Designing a nanobody against a Saccharibacteria TNase-like protein

An arginine, flanked in its loop by an aspartate and a tyrosine, marks this site on a TNase-like domain-containing protein from unclassified Candidatus Saccharibacteria. The site is mostly loops, including one rich in aromatic rings and proline. All structures and binding outcomes here are computed estimates, and none has been measured.

Target sequence: MNGKQEKIRFIGVDTPETHKPNTPVQCYGPAAAAFTKNTIGSQRVRLGSDSLSTDRDRYGRLLRYVYLQDGTFLNERLVSEGYAFYYPYFPFTKSDQFSADQQAAMAAHRGLWGNCQPTPTDKGGWISNNQG

Starting nanobody: DVQLVESGGGVVQPGGSLRLSCVASGYTGSFDYMGWYRQAPGKEREKVAHINFDGSTNYADSAKGRFTISRDESKNTVYLQMNSLRPEDTAAYYCRAGSMELRAMYWGQGTLVTVSS

Predicted starting complex, target first:
């Protein structure tokens, strides 16, 4: 890193919306945010890039895989535990792995798959729907 | 509605060239990603090349050195220049585009390329 505080966009992860203006909080969005915050805590994480992605998205956020000090692959953990959907809207090298993780989480009713009524979109993704 | 329409496919002899085009309509912004995939008979669909919003490119090993992806910045159009074509390049070629803003991925209907003597 260049020593500046940077915003990270997790490669392959589509978390339910929590803070978008004029948008209802999506089911499991607060749970996903809390899980990420608590799991990282104050530790320094290891960042990886992906050869199919740009270094930053068009909004300037770093596109990264995030690994915890204990070796946990946090991007994948979010999908496999049902805190996020697999992100299908551009390629990354681990896309088949994350797609399989999502299918397993769905079948096991983990996280949002057991606590929300998620619906697929006709654009390749999913929404968790409103909390209400 | 966003639509991707491919053109430029056809029948060509080994060693020949073709230029594929894909025009996106129904969206005035820019895609984060546009690319080409292909599917030969009896095979799974595979990536050939893609171009990102910043102009950076990525090629499958089978395409490197023979194919060139490019984009017309004044339009949502992507091209695939295919040179030194071989019989194993015979496939249906599909355009793909994705947008973070639209939370959407799109496919074209495909254009057939046949390389035979």
């Amino acid at each position: 890193m260049n020593g500046k505080q940077e915003k990270i966009r997790f490669i392959g992860v589509d978390t339910p919306e929590t803070h978008k203006p004029n948008t209802p909080v999506q089911c499991y969005g607060p749970a996903a945010a809390a899980f990420t915050k608590n799991t990282i805590g104050s530790q320094r994480v290891r960042l990886g890039s992906d050869s199919l992605s740009t270094d930053r998205d068009r909004y300037g956020r770093l596109l990264r895989y995030v690994y915890l000090q204990d070796g946990t692959f946090l991007n994948e953990r979010l999908v496999s535990e049902g805190y996020a959907f697999y992100y299908p809207y551009f390629p990354f090298t681990k896309s088949d792995q994350f797609s399989a993780d999502q299918q397993a989480a769905m079948a096991a009713h983990r996280g949002l798959w057991g606590n929300c009524q998620p619906t697929p979109t006709d654009k390749g993704g999913w929404i968790s729907n409103n909390q209400g | 509605d966003v639509q991707l329409v491919e053109s430029g496919g056809g029948v060509v002899q080994p060693g020949g060239s073709l230029r594929l085009s894909c025009v996106a309509s129904g969206y005035t912004g820019s895609f984060d990603y546009m690319g080409w995939y292909r599917q030969a008979p009896g095979k799974e669909r595979e990536k050939v090349a893609h171009i990102n919003f910043d102009g950076s490119t990525n090629y499958a090993d089978s395409a490197k050195g023979r194919f060139t992806i490019s984009r017309d910045e004044s339009k949502n159009t992507v091209y695939l220049q295919m040179n030194s074509l071989r019989p194993e390049d015979t496939a249906a070629y599909y355009c793909r585009a994705g947008s973070m803003e639209l939370r959407a991925m799109y496919w074209g209907q495909g254009t057939l390329v046949t390389v035979s003597s």

Numbering runs sequentially along each chain, not by an antibody scheme. Every edit is in the binder, and each mutant is compared with the baseline, the best design so far.

Binder Tyr33, in CDR1, rests against target Phe90 and Pro91. Is the Y33W mutant predicted to bind more strongly or more weakly than the baseline? Neither, it is about on par and is not kept. Tryptophan holds both contacts and adds a hydrogen bond to the target's Tyr89 backbone. Elsewhere, binder Asn52 gains a bond to the target's Leu52 backbone, while binder Tyr106 leaves target Lys123.

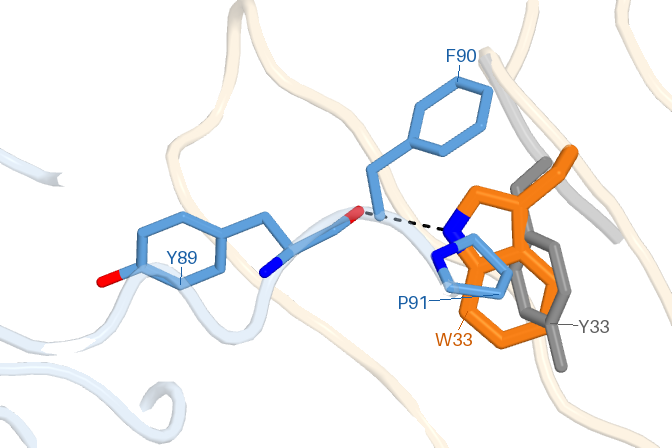
Y33W beside target Tyr89, Phe90 and Pro91, with the old side chain gray, the new one orange and target residues blue. In every panel, a dashed line is a polar contact in that particular model; the text follows the consensus of the predictions, so the two can differ.

Binder Ser99, in CDR3, only grazes target Tyr89. Does S99N impair binding? No, predicted binding is left intact, and the baseline stands. Asparagine stays just as peripheral, which probably explains the tolerance.

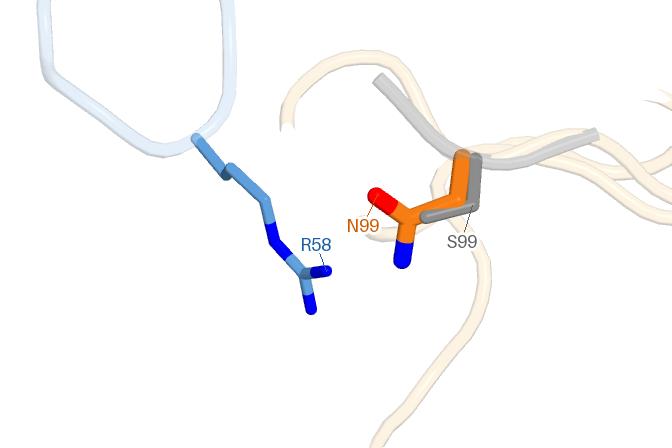
S99N, shown with target Arg58.

Binder Arg103, in CDR3, forms a salt bridge with target Asp14, lies against Tyr89, and makes hydrogen bonds to Tyr89 and the Trp126 backbone. Would swapping the baseline for R103Y improve binding? No, the prediction is a large setback. The mutant cannot be placed reliably on the target. A neutral tyrosine cannot replace the charge pairing, a likely cause.

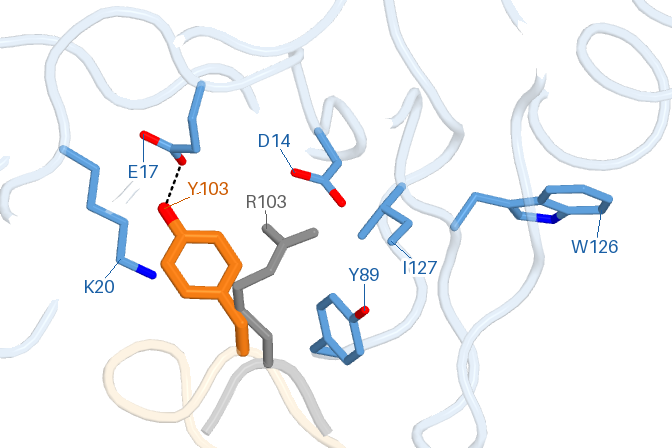
R103Y among target Asp14, Tyr89 and Trp126.

Y33F+N52A+R103E+M105F alters the same Tyr33 and Arg103, along with binder Asn52, which touches target Thr54, and binder Met105, which meets target Tyr89 and Lys123. What happens to binding? It is predicted to decrease sharply, leaving no dependable model of the complex. Glutamate would bring a like charge toward target Asp14, though the blame cannot be assigned to one edit.

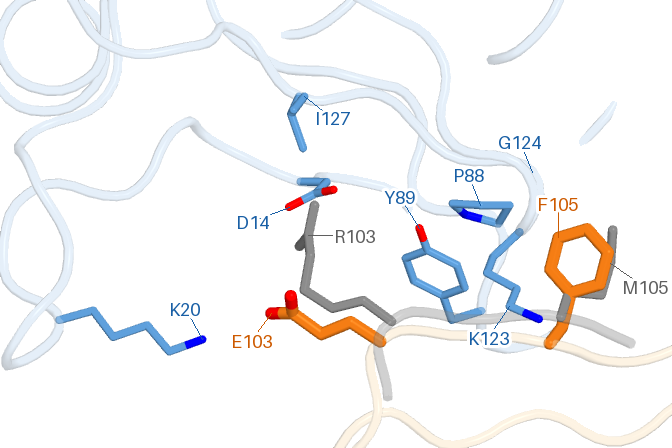
M105F and R103E near target Asp14, Tyr89 and Lys123.

Binder Met105, in CDR3, leans on target Tyr89 and shares a backbone-to-backbone hydrogen bond with target Lys123. Gain, loss or no change from M105V? No real change is predicted, so methionine stays. Valine preserves both interactions, plausibly because it is also hydrophobic and the bond uses only main-chain atoms.

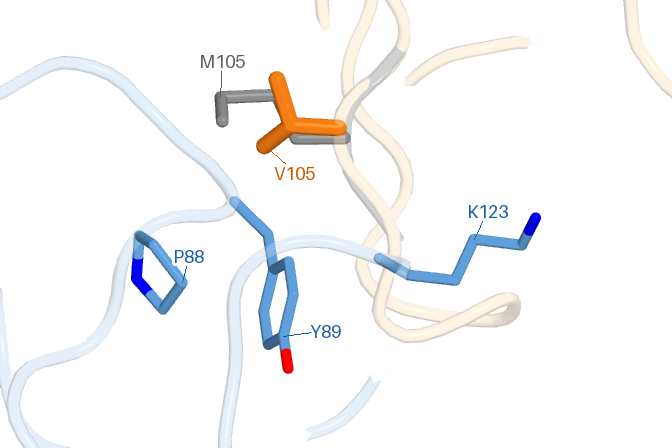
M105V with target Pro88, Tyr89 and Lys123.

Y33T removes the binder ring that sits against target Phe90 and Pro91. Is this mutant a stronger or weaker binder? Neither, it is computed to be about level and is not adopted. Threonine still reaches both residues, suggesting that a ring is optional here.

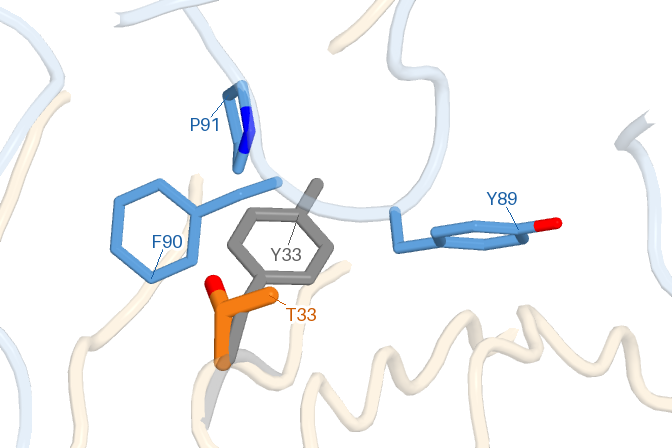
Y33T next to target Tyr89, Phe90 and Pro91.

Binder Asp32, in CDR1, makes a salt bridge with target Arg58. Does D32W impair binding? Yes, predicted binding is severely impaired, and no trustworthy bound arrangement emerges. Tryptophan removes the arginine's negative partner and adds considerable bulk, and either change could be responsible.

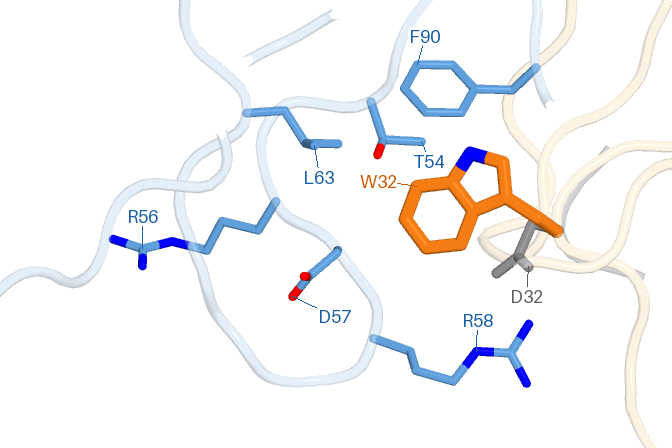
D32W near target Asp57, Arg58 and Phe90.

In the binder's CDR2, Asn52 and Asp54 touch target Thr54, and Asn58 touches target Leu52. In its CDR3, Gly98 brushes target Tyr89. Would N52F+D54N+N58H+G98D improve on the baseline? No, it is a predicted setback. Its placement is too uncertain for contacts to reveal which edit does the harm.

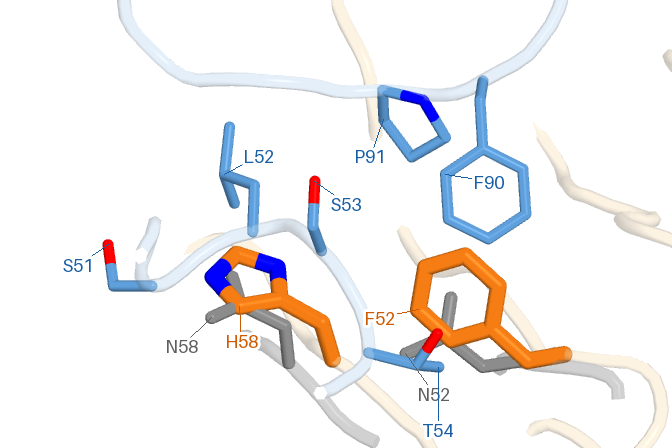
N52F and N58H with target Leu52, Thr54, Phe90 and Pro91.

Suppose D54L alone replaces the binder aspartate beside target Thr54. What happens to binding? It decreases in the prediction, and the new contacts cannot be read with confidence. Hydrophobic leucine may be a poor fit at this polar spot, or it may alter the shape of CDR2.

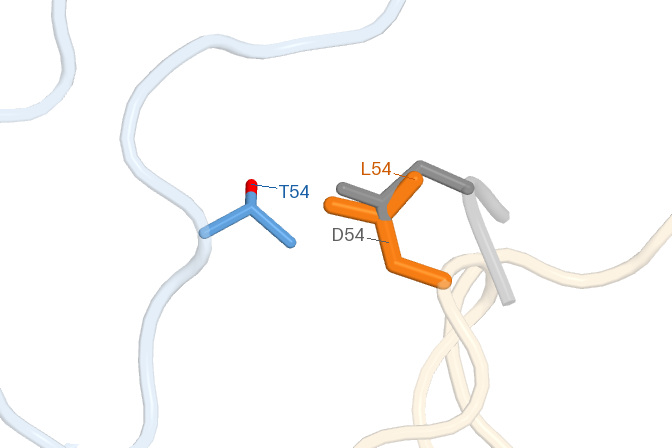
D54L beside target Thr54.

Binder Ser30 bonds through its backbone to target Arg58, and binder Phe53 covers target Thr54, Asp57 and Arg58. Binder Arg96 bonds to the target's Pro88 backbone, and binder Arg103 pairs with target Asp14. Gain, loss or no change from S30V+F53Y+R96S+R103P? A predicted loss, with no convincing docked structure. Giving up the salt bridge may contribute, but the edits cannot be separated.

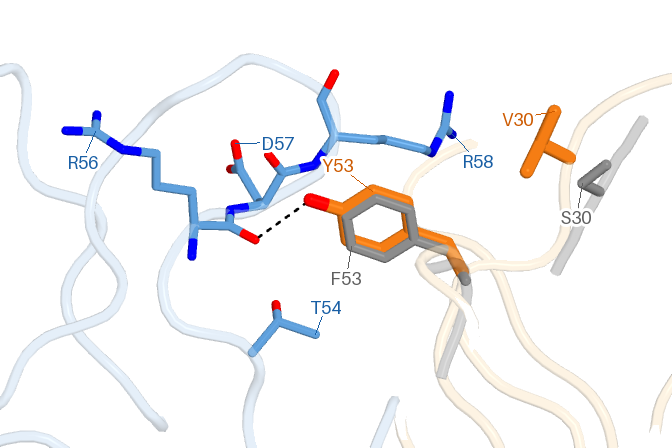
F53Y and S30V near target Thr54, Asp57 and Arg58.

G98S adds a small side chain where the binder scarcely reaches target Tyr89. Is the mutant expected to bind more strongly or more weakly? Neither, and the starting design remains the baseline. Serine bonds to the target's Tyr89 backbone and touches Phe90, while binder Asn58 loses target Leu52. New contacts need not add up to a better design.

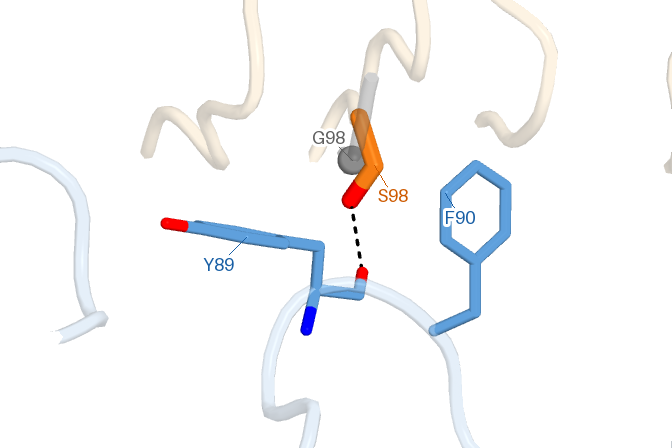
G98S with target Tyr89 and Phe90.

Y33W+F53W+N58H+M105V combines two earlier edits with changes to binder Phe53, over target Thr54, Asp57 and Arg58, and binder Asn58, against target Leu52. Does it impair binding? No, predicted binding improves, and this mutant becomes the baseline.

Binder Trp53 and His58 retain the old packing and add hydrogen bonds, to target Thr54 and the target's Ser51 backbone respectively. Binder Trp33 and Val105 make the contacts they make as single edits. Since those two are neutral alone, F53W or N58H may supply the gain, although a joint effect is also possible.

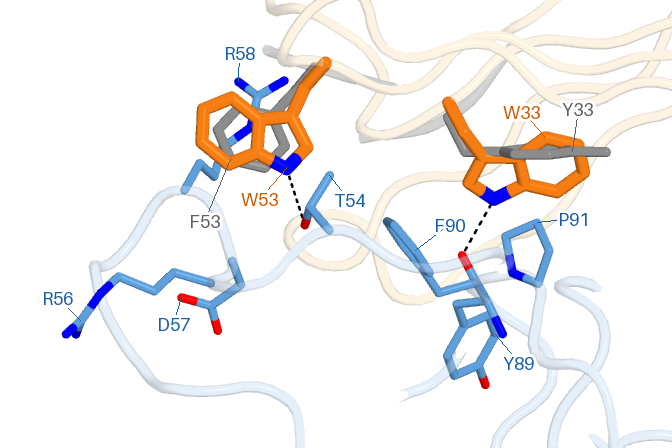
F53W and Y33W with target Thr54, Arg58, Tyr89 and Phe90.

Binder Asn52 now bonds to the target's Leu52 backbone and touches Thr54 and Phe90. Would swapping the baseline for N52Y improve binding? Yes, an improvement is predicted, and the edit is carried forward. Tyrosine keeps those contacts and extends to target Pro91, while binder Trp53 and His58 lose their new hydrogen bonds. A ring that packs broadly and carries a bonding hydroxyl seems to suit this spot. The earlier phenylalanine lacks that hydroxyl, but its companion edits prevent a clean comparison.

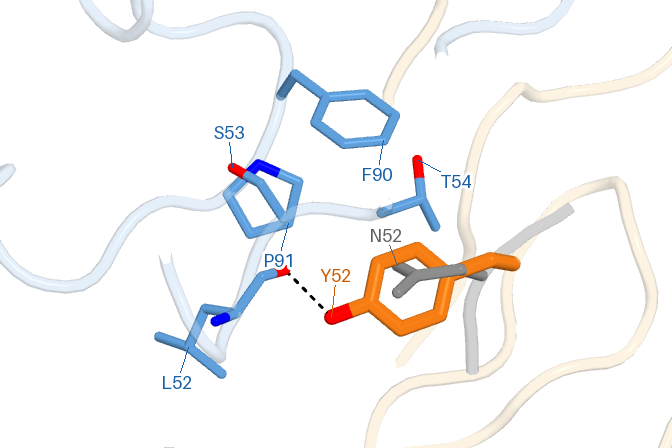
N52Y among target Leu52, Thr54, Phe90 and Pro91.

Binder Trp53 lies against target Asp57 and Arg58 in this baseline. If W53S is introduced, what happens to binding? Predicted binding falls steeply, so tryptophan stays. Serine makes only glancing contact with target Arg58, and is probably too small to replace the broad face that a ring offers an arginine.

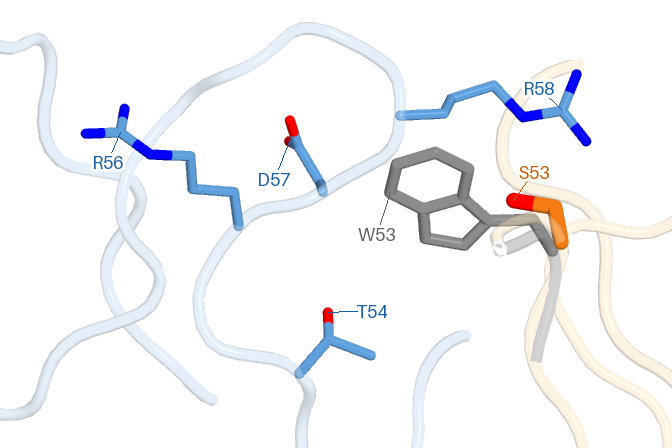
W53S near target Thr54, Asp57 and Arg58.

Binder Phe31, in CDR1, hydrogen-bonds through its backbone to target Arg58. Gain, loss or no change from F31H? Essentially no change is predicted, and the edit is dropped. Histidine makes the same bond, as expected of a contact that does not use the side chain.

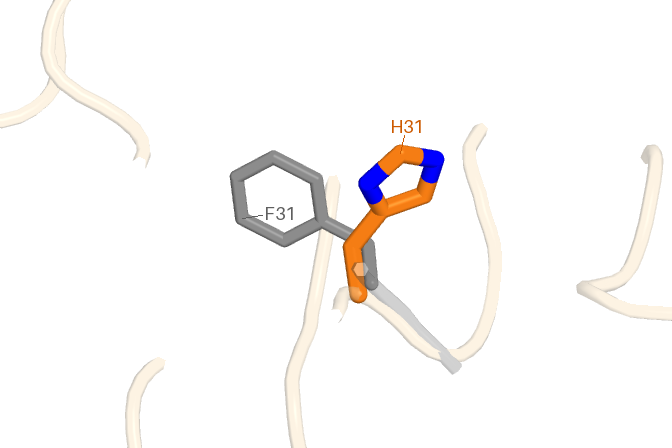
F31H, with no target residue near enough to draw.

Binder Leu102, in CDR3, hardly meets target Lys123. Is L102A a stronger or weaker binder than the baseline? Stronger, by prediction, and it becomes the new baseline. Alanine is equally marginal, so its own contacts do not explain the result. Elsewhere, binder Trp33 gains packing with target Tyr89, and binder Lys47 and Glu101 gain hydrogen bonds to target Ser95 and Tyr59 respectively. The smaller side chain may let the loop settle differently.

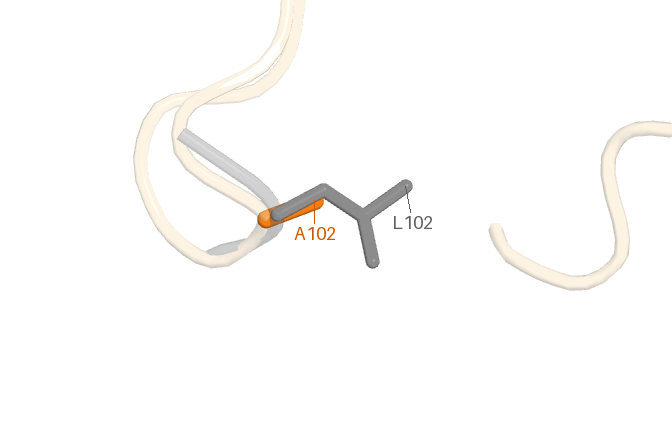
L102A, with no target residue within drawing range.

Y52N restores the binder's original asparagine where tyrosine bonds to the target's Leu52 backbone and touches Thr54, Phe90 and Pro91. Does it impair binding? Yes, predicted binding is greatly impaired, and tyrosine is retained. Of those contacts, asparagine keeps only target Thr54, and neighboring binder Trp53 loses target Phe90. This supports the inference that tyrosine ties the two target loops to CDR2.

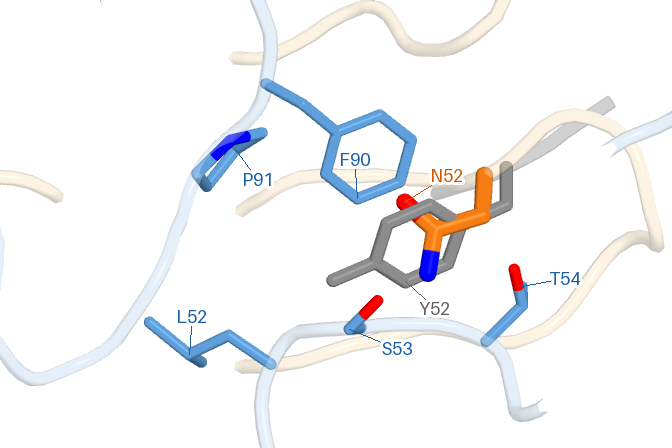
Y52N with target Leu52, Thr54, Phe90 and Pro91.

The best design overall carries Y33W+N52Y+F53W+N58H+L102A+M105V. It is predicted to bind far better than the starting nanobody, and its interface is modelled with confidence.

Final sequence: DVQLVESGGGVVQPGGSLRLSCVASGYTGSFDWMGWYRQAPGKEREKVAHIYWDGSTHYADSAKGRFTISRDESKNTVYLQMNSLRPEDTAAYYCRAGSMEARAVYWGQGTLVTVSS

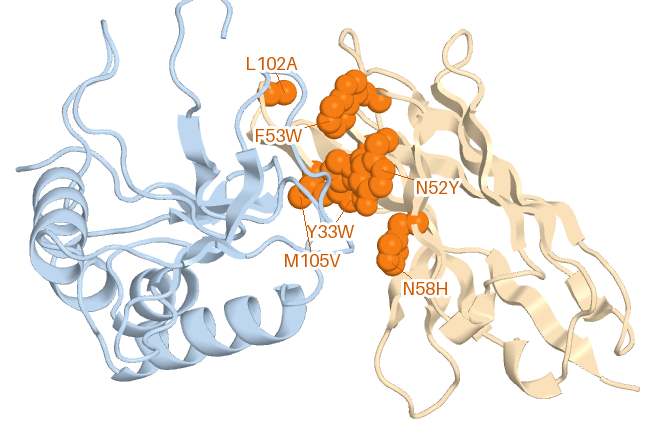
The final complex, with the target pale blue, the binder pale orange and side chains that differ from the start as orange spheres.

Against this target, the predictions favor complementary charges combined with aromatic packing. Binder position 32 suits an aspartate facing target Arg58, and position 103 an arginine facing target Asp14. In the binder's CDR2, they favor tyrosine at 52, spanning target Leu52, Thr54, Phe90 and Pro91, and a large aromatic at 53 against target Asp57 and Arg58. Alanine is preferred to leucine at binder position 102, apparently for indirect reasons.

Other binder positions are more forgiving. Position 33 accepts tyrosine, tryptophan or threonine against target Phe90 and Pro91, and position 105 accepts methionine or valine against target Tyr89. The predictions argue against replacing either salt-bridging residue, shrinking the binder's rings at 52 or 53 to small polar side chains, or putting leucine in place of its Asp54.